Student: The target is a bacterial GST C-terminal domain-containing protein: MERYHLQEWLNFITAELHKQFSPLFQSTTPAEYKETLKEKIGQRFDWVGHQLKGKDYLMGSTFTVADAYLFTMLTWTKHVGIDLARWPVLTAYQARVAARPKVREAMIAEGLIKQSDRVTA
The starting nanobody, numbered sequentially along its chain, is: QVQLVESGGGLVQAGGSLRLSCAASGFTDSIKYLRWYRQAPGKEREWVAAIDDDTGDTYYADSVKGRFTISRDNAKNTVYLQMNSLKPEDTAVYYCNVLAVGRSDRLYYYWGQGTQVTVSA

Computed backbone of the complex, before any changes:
Amino acid sequence: MERYHLQEWLNFITAELHKQFSPLFQSTTPAEYKETLKEKIGQRFDWVGHQLKGKDYLMGSTFTVADAYLFTMLTWTKHVGIDLARWPVLTAYQARVAARPKVREAMIAEGLIKQSDRVTA
Amino acid sequence: QVQLVESGGGLVQAGGSLRLSCAASGFTDSIKYLRWYRQAPGKEREWVAAIDDDTGDTYYADSVKGRFTISRDNAKNTVYLQMNSLKPEDTAVYYCNVLAVGRSDRLYYYWGQGTQVTVSA
Repeated sequence: MERYHLQEWLNFITAELHKQFSPLFQSTTPAEYKETLKEKIGQRFDWVGHQLKGKDYLMGSTFTVADAYLFTMLTWTKHVGIDLARWPVLTAYQARVAARPKVREAMIAEGLIKQSDRVTA
Repeated sequence: QVQLVESGGGLVQAGGSLRLSCAASGFTDSIKYLRWYRQAPGKEREWVAAIDDDTGDTYYADSVKGRFTISRDNAKNTVYLQMNSLKPEDTAVYYCNVLAVGRSDRLYYYWGQGTQVTVSA
């Protein structure tokens, strides 16, 4: 039962977020299409925020690989001109995931933050 | 029928103030967020402010923090945007938006027709 719900989250993040983000990184994508993609991503963020209200992580109190995947999608927002402040539940969630020791270690190893820095958007 | 009707737009000098109103009627679903967006000529529509209908918490885009205040009057089912210290860059059509939650956690989006705000130098 828990494995089935986790797979649903992974499928959602792949299809509804990751695939929608990818064209935003392409300089050849038409500007009107980028605007449509940002609106669709925003609607998906509305839904994810609604599901996260009252929970620490996507599956409840337990951090899973789905949270790592969603966190990655949230870090992409600043690169494509999506203001995450629009979704306060997701902003708080991003900070919560970023503060986890293993996530912090991975970010330091990848050069995304320094050991003395706090995680910022 | 669900209706959102904006009012209070107009012409104002830089440094001035305006108060926008959005009268909401006909909702049978639970309102989640009441939001303001704006669109300047030749630009993408951008998020300005939101109020969480459940908690009353307010959120703002960086470009308007400290100058704009979103509020609501539950008795009148009306959302306001108090705009102070207006700049020519605030010139846009301002739209009211409602995010509602229906049965089975389905999200619904409602938009008003917009009200013009023009800030002269």

Tutor: All structures and outcomes here are model predictions, untested by experiment.

Student: If the Tyr109→Gly variant were built, would it be expected to beat the starting design at binding?

Tutor: Probably not; it would fall far short. In CDR3, Tyr109 packs against the target's Gln43 and Asp46, hydrogen-bonding to the backbone of the first and to the second. Glycine has no side chain to do this, and the complex can no longer be placed reliably.

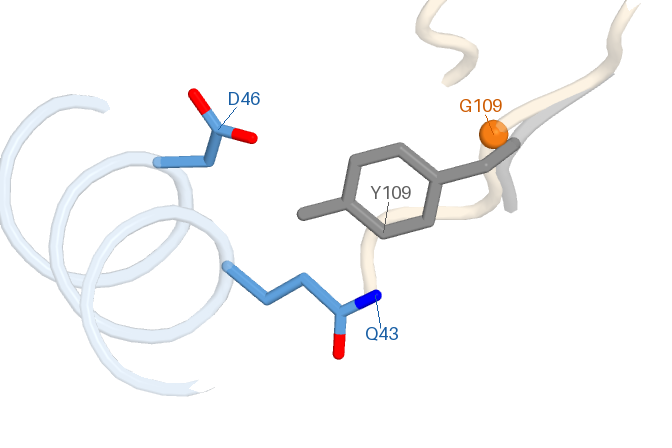
Tyr109→Gly, overlaid on the earlier pose near Gln43 and Asp46, with the old side chain gray, the new residue orange and target residues blue. Throughout, dashed lines are the polar contacts of just the one model drawn; the text goes by what most predictions agree on, which may be fewer bonds.

Student: Is Lys32→Ile harmful or helpful?

Tutor: Helpful, the predictions say. Lys32 in CDR1 sits near the target's Lys53, while isoleucine rests against its His50. Removing the repulsion and adding packing probably outweighs the loss of two framework salt bridges elsewhere. This becomes the working design.

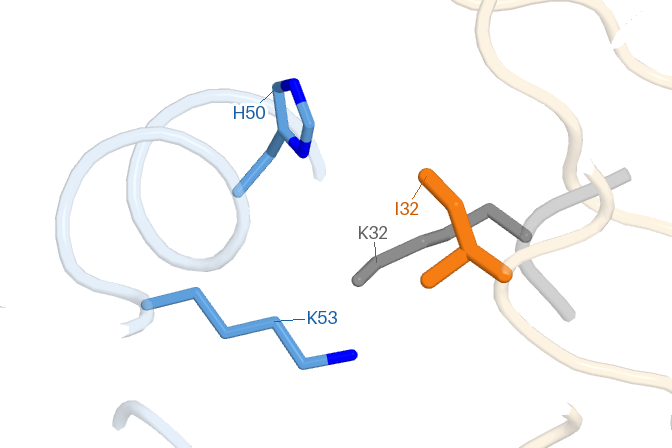
Lys32→Ile beside the target's His50 and Lys53.

Student: Relative to the working design, would Tyr109→Thr be expected to raise or lower binding?

Tutor: Lower it sharply, most likely. Threonine keeps a hydroxyl but only grazes the target's Asp46, apparently too short to reproduce tyrosine's packing and hydrogen bond.

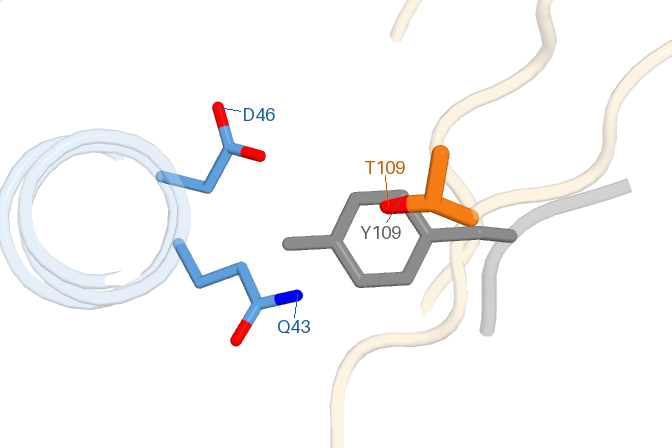
Tyr109→Thr with the target's Gln43 and Asp46.

Student: Would a Tyr59→Lys variant outdo the working design?

Tutor: Probably not; it is predicted to fall short. Tyr59 in CDR2 lies against the target's Pro88. Lysine reaches Ala85 and Thr91 as well, but a flexible, charged chain may suit proline less than an aromatic face does.

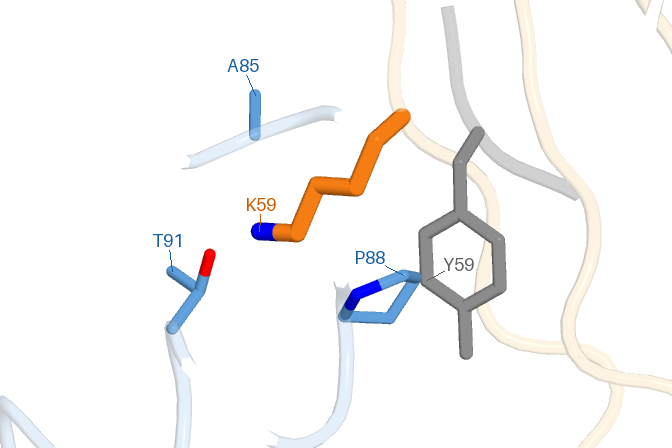
Tyr59→Lys near the target's Ala85, Pro88 and Thr91.

Student: Does Asp105→Arg hurt or help?

Tutor: It hurts, by the predictions. Asp105 in CDR3 hydrogen-bonds to the target's His50 and packs against its Trp47. The longer, oppositely charged arginine loses that bond and merely brushes the tryptophan, and the binder's Leu107 also leaves His50.

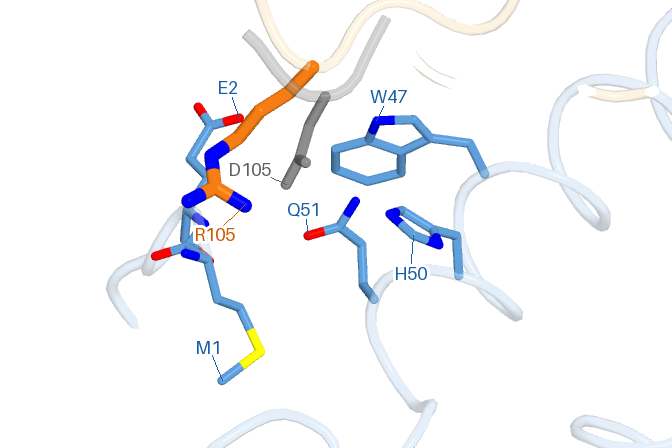
Asp105→Arg with the target's Met1, Glu2, Trp47, His50 and Gln51.

Student: Should Val101→Gln raise or lower predicted binding?

Tutor: Lower it, most likely. Glutamine keeps this CDR3 position's packing on the target's His50 and adds a hydrogen bond. However, the binder's Asp105 and Leu107 both lose their hold on that histidine, so the new bond seems to come at its neighbours' expense.

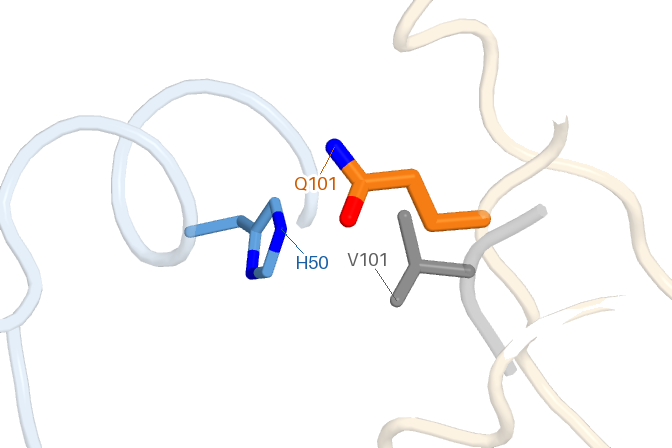
Val101→Gln against the target's His50.

Student: Suppose we built Tyr109→Arg. Would it be predicted to bind better than the working design?

Tutor: Probably not; it is expected to be weaker. Arginine forms a salt bridge with the target's Asp46, packs on Gln43 and hydrogen-bonds to that residue's backbone. Those contacts look favorable, so perhaps what is missing is the ring lying against Asp46.

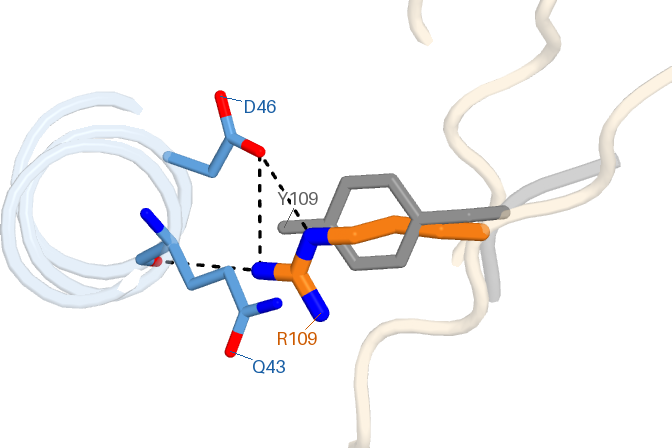
Tyr109→Arg facing the target's Gln43 and Asp46.

Student: Is the Ile32→Phe mutation harmful or helpful?

Tutor: Neither, in the model. The ring extends the contact from the target's His50 to Gly49 and Lys53, but covering more surface brings no clear benefit. Ile32 stays.

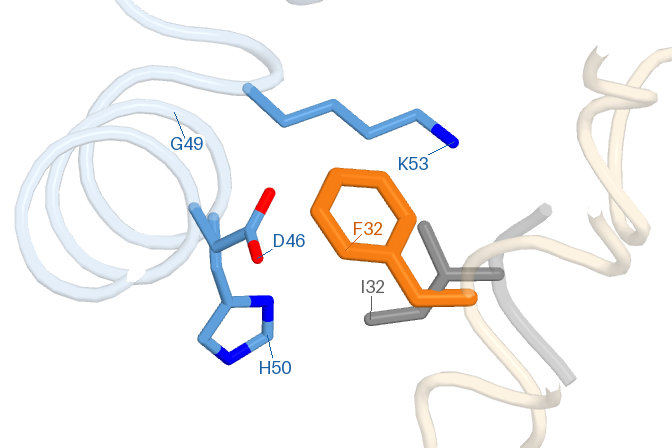
Ile32→Phe among the target's Asp46, Gly49, His50 and Lys53.

Student: Which way would Tyr59→Trp be expected to move binding?

Tutor: Upward, most likely. Tryptophan keeps the contact with the target's Pro88, packs on Arg86 too, and hydrogen-bonds to the Arg86 backbone. A broader ring with an NH donor seems to suit this patch, although a few contacts elsewhere shift. Trp59 joins Ile32 in the working design.

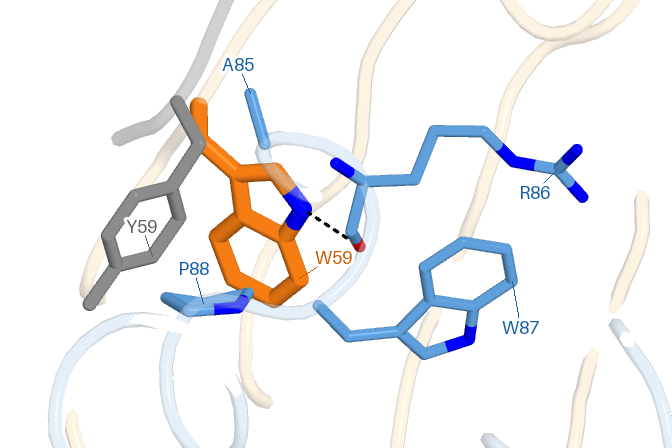
Tyr59→Trp beside the target's Ala85, Arg86, Trp87 and Pro88.

Student: Would a variant with Asp54→Gln beat that?

Tutor: Probably not; their predicted binding is about even. Neither side chain at this CDR2 position makes lasting contact with the target, which may be why it matters little. Asp54 remains.

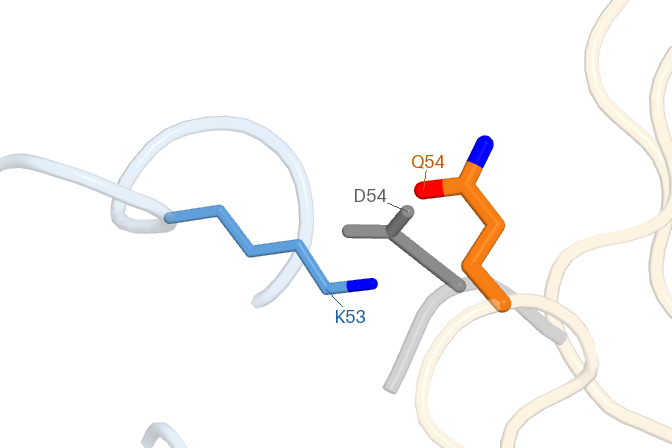
Asp54→Gln, shown with the target's Lys53.

Student: Is Asp105→Ile a help or a hindrance?

Tutor: A large hindrance, as modelled. Asp105 now hydrogen-bonds to both His50 and Gln51 of the target. Isoleucine cannot, and only skims Glu2, Trp47 and Gln51, while the binder's Val101 slips off His50. Together with the arginine step, this suggests a need for a short hydrogen-bond acceptor.

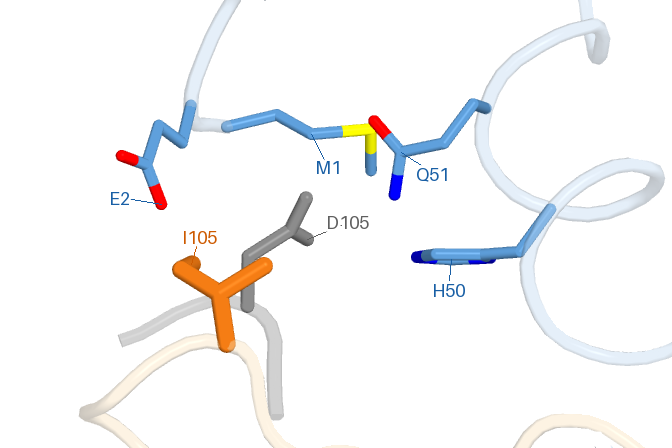
Asp105→Ile with the target's Met1, Glu2, His50 and Gln51.

Student: Would you expect Trp59→Arg to strengthen or weaken binding?

Tutor: Weaken it greatly, most likely. Arginine touches the target's Ala85 and Pro88 but gives up both the packing and the backbone hydrogen bond at Arg86. Like lysine, it lacks an aromatic ring and brings positive charge toward an already basic residue; either could contribute.

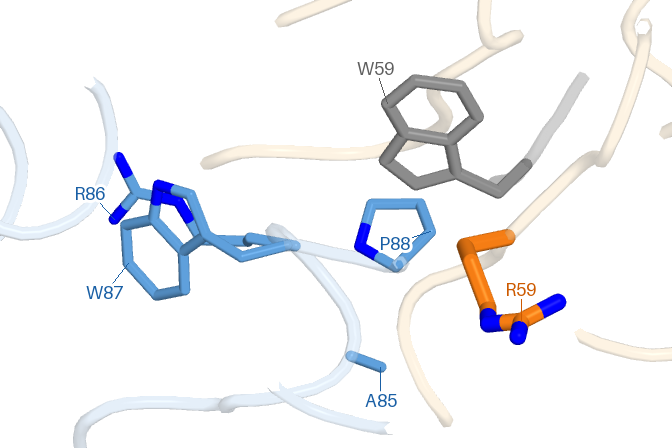
Trp59→Arg near the target's Ala85, Arg86, Trp87 and Pro88.

Student: If Leu107→Ile were made, would it outperform the working design?

Tutor: Probably not; the prediction is poorer. Leu107 in CDR3 spans the target's Asp46 and Trp47, whereas isoleucine keeps only Trp47. The two are equally large, so branching closer to the backbone probably spoils the fit.

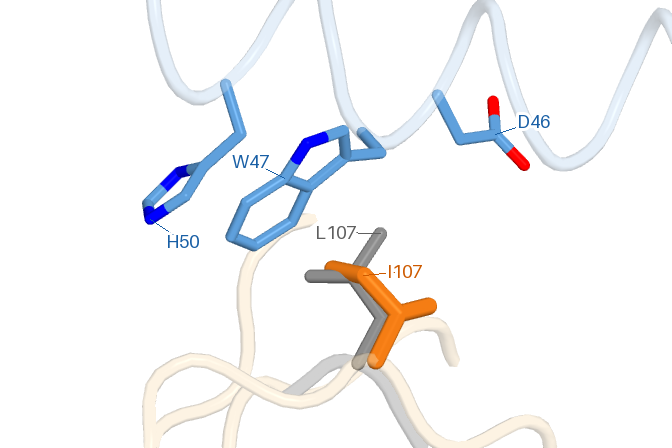
Leu107→Ile by the target's Asp46, Trp47 and His50.

Student: Is Asp52→Tyr damaging or beneficial?

Tutor: Very damaging, according to the model. Asp52 in CDR2 forms a salt bridge with the target's Lys53, and the bulky, neutral tyrosine hardly meets Lys53 or Val89. The binder's Asp54 pairs with the lysine instead, apparently without making up the loss.

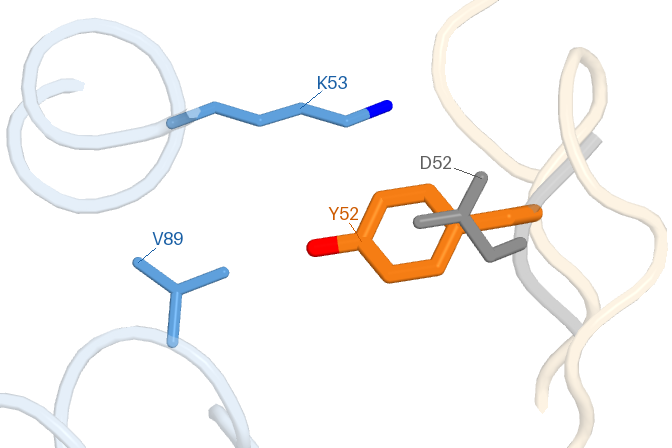
Asp52→Tyr with the target's Lys53 and Val89.

Student: Would Ile32→Leu raise or lower predicted binding?

Tutor: Neither; it would likely change little. Both pack on the target's His50, so this site seems tolerant of different hydrophobic shapes. The working design keeps isoleucine.

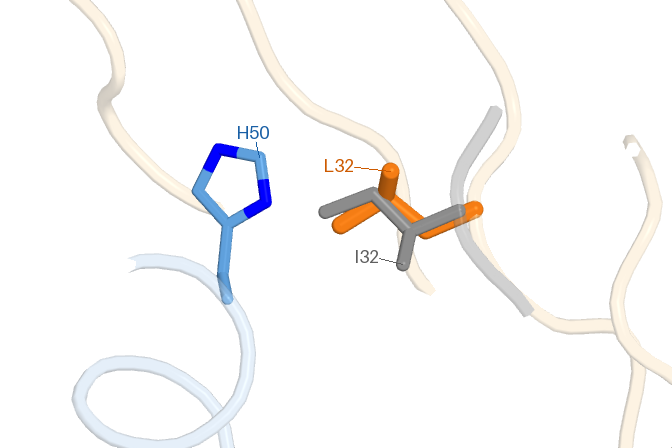
Ile32→Leu against the target's His50.

Student: Assuming Tyr109→Trp were built, would it be expected to bind better than the working design?

Tutor: Most likely, yes. Tryptophan preserves the packing on the target's Gln43 and Asp46 and the hydrogen bond to Asp46. Elsewhere, the binder's Glu44 regains its salt bridge with target Lys38, its Trp47 meets target Ala85, and its Leu107 meets target His50. The larger ring may seat the whole interface better, and Trp109 is carried forward.

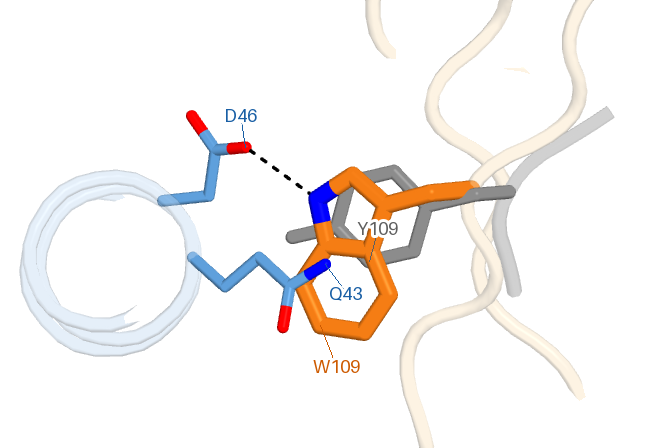
Tyr109→Trp alongside the target's Gln43 and Asp46.

Student: Is Leu99→Asn harmful or helpful?

Tutor: It is predicted to be severely harmful. Leu99 in CDR3 packs against the target's Asp46, and with asparagine no dependable binding pose emerges. There are thus no new contacts to examine, but nonpolar packing may matter here even beside a charged residue.

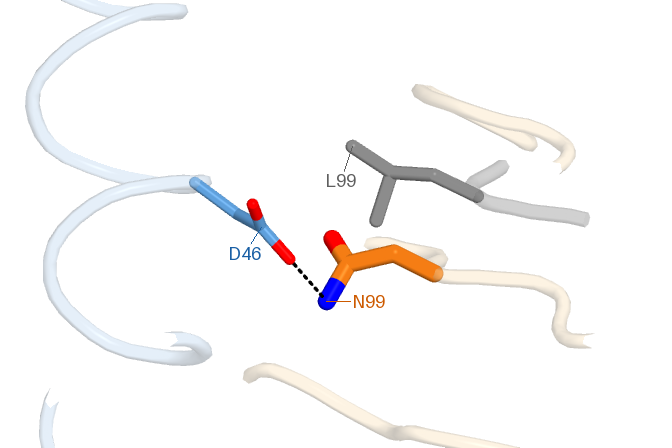
Leu99→Asn near the target's Asp46.

Student: Is Val101→Phe expected to raise binding or lower it?

Tutor: Lower it steeply, most likely. Valine rests on the target's His50, while phenylalanine leaves the binding pose uncertain. Since glutamine also does worse, there may be room only for a compact side chain.

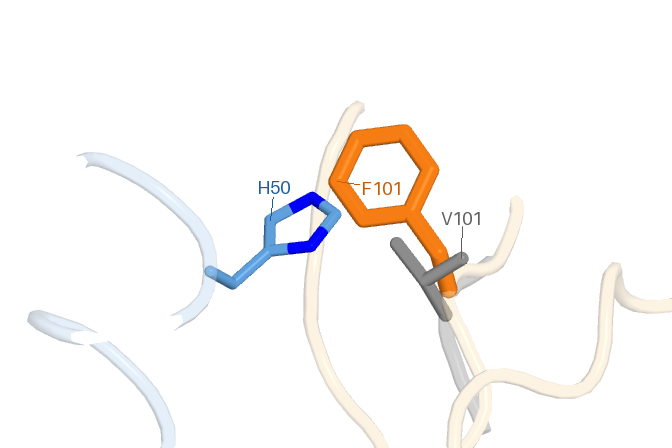
Val101→Phe near the target's His50.

Student: Which design comes out best overall?

Tutor: The one with Lys32→Ile + Tyr59→Trp + Tyr109→Trp, which has a confidently modelled interface and is predicted to bind far better than the start: QVQLVESGGGLVQAGGSLRLSCAASGFTDSIIYLRWYRQAPGKEREWVAAIDDDTGDTWYADSVKGRFTISRDNAKNTVYLQMNSLKPEDTAVYYCNVLAVGRSDRLYWYWGQGTQVTVSA

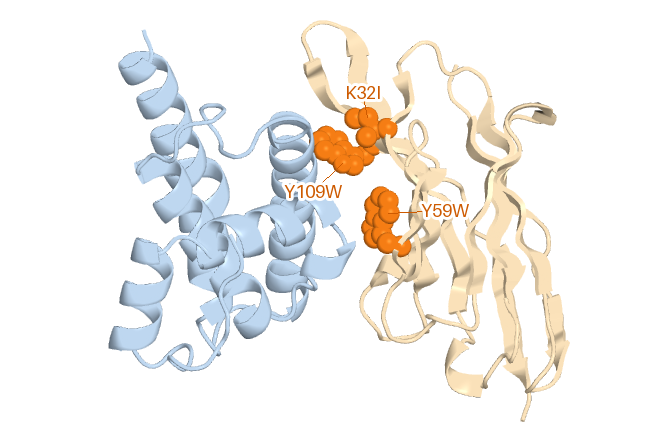
The final complex, with the target pale blue, the binder pale orange and the side chains that differ from the start as orange spheres.

Student: What does this target want from a binder?

Tutor: The predictions favor close packing along the target helix bearing Gln43, Asp46, Trp47 and His50. On the binder, that means a large aromatic hydrogen-bond donor at 109, leucines at 99 and 107, a compact valine at 101, and a hydrophobic residue at 32, where isoleucine, leucine and phenylalanine do about equally well. Against the target's Arg86 and Pro88, they favor tryptophan at 59.

They also favor keeping the binder's Asp52 for the target's Lys53, and its Asp105 for His50 and Gln51. The binder's Arg35, Tyr37, Glu44 and Trp47 make contacts too, but no step varies them.

The changes to avoid, by these predictions, are positive charge at 32, 59, 105 or 109, small residues at 109, extra bulk at 101, a polar residue at 99, isoleucine at 107, and loss of the aspartate at 52 or 105.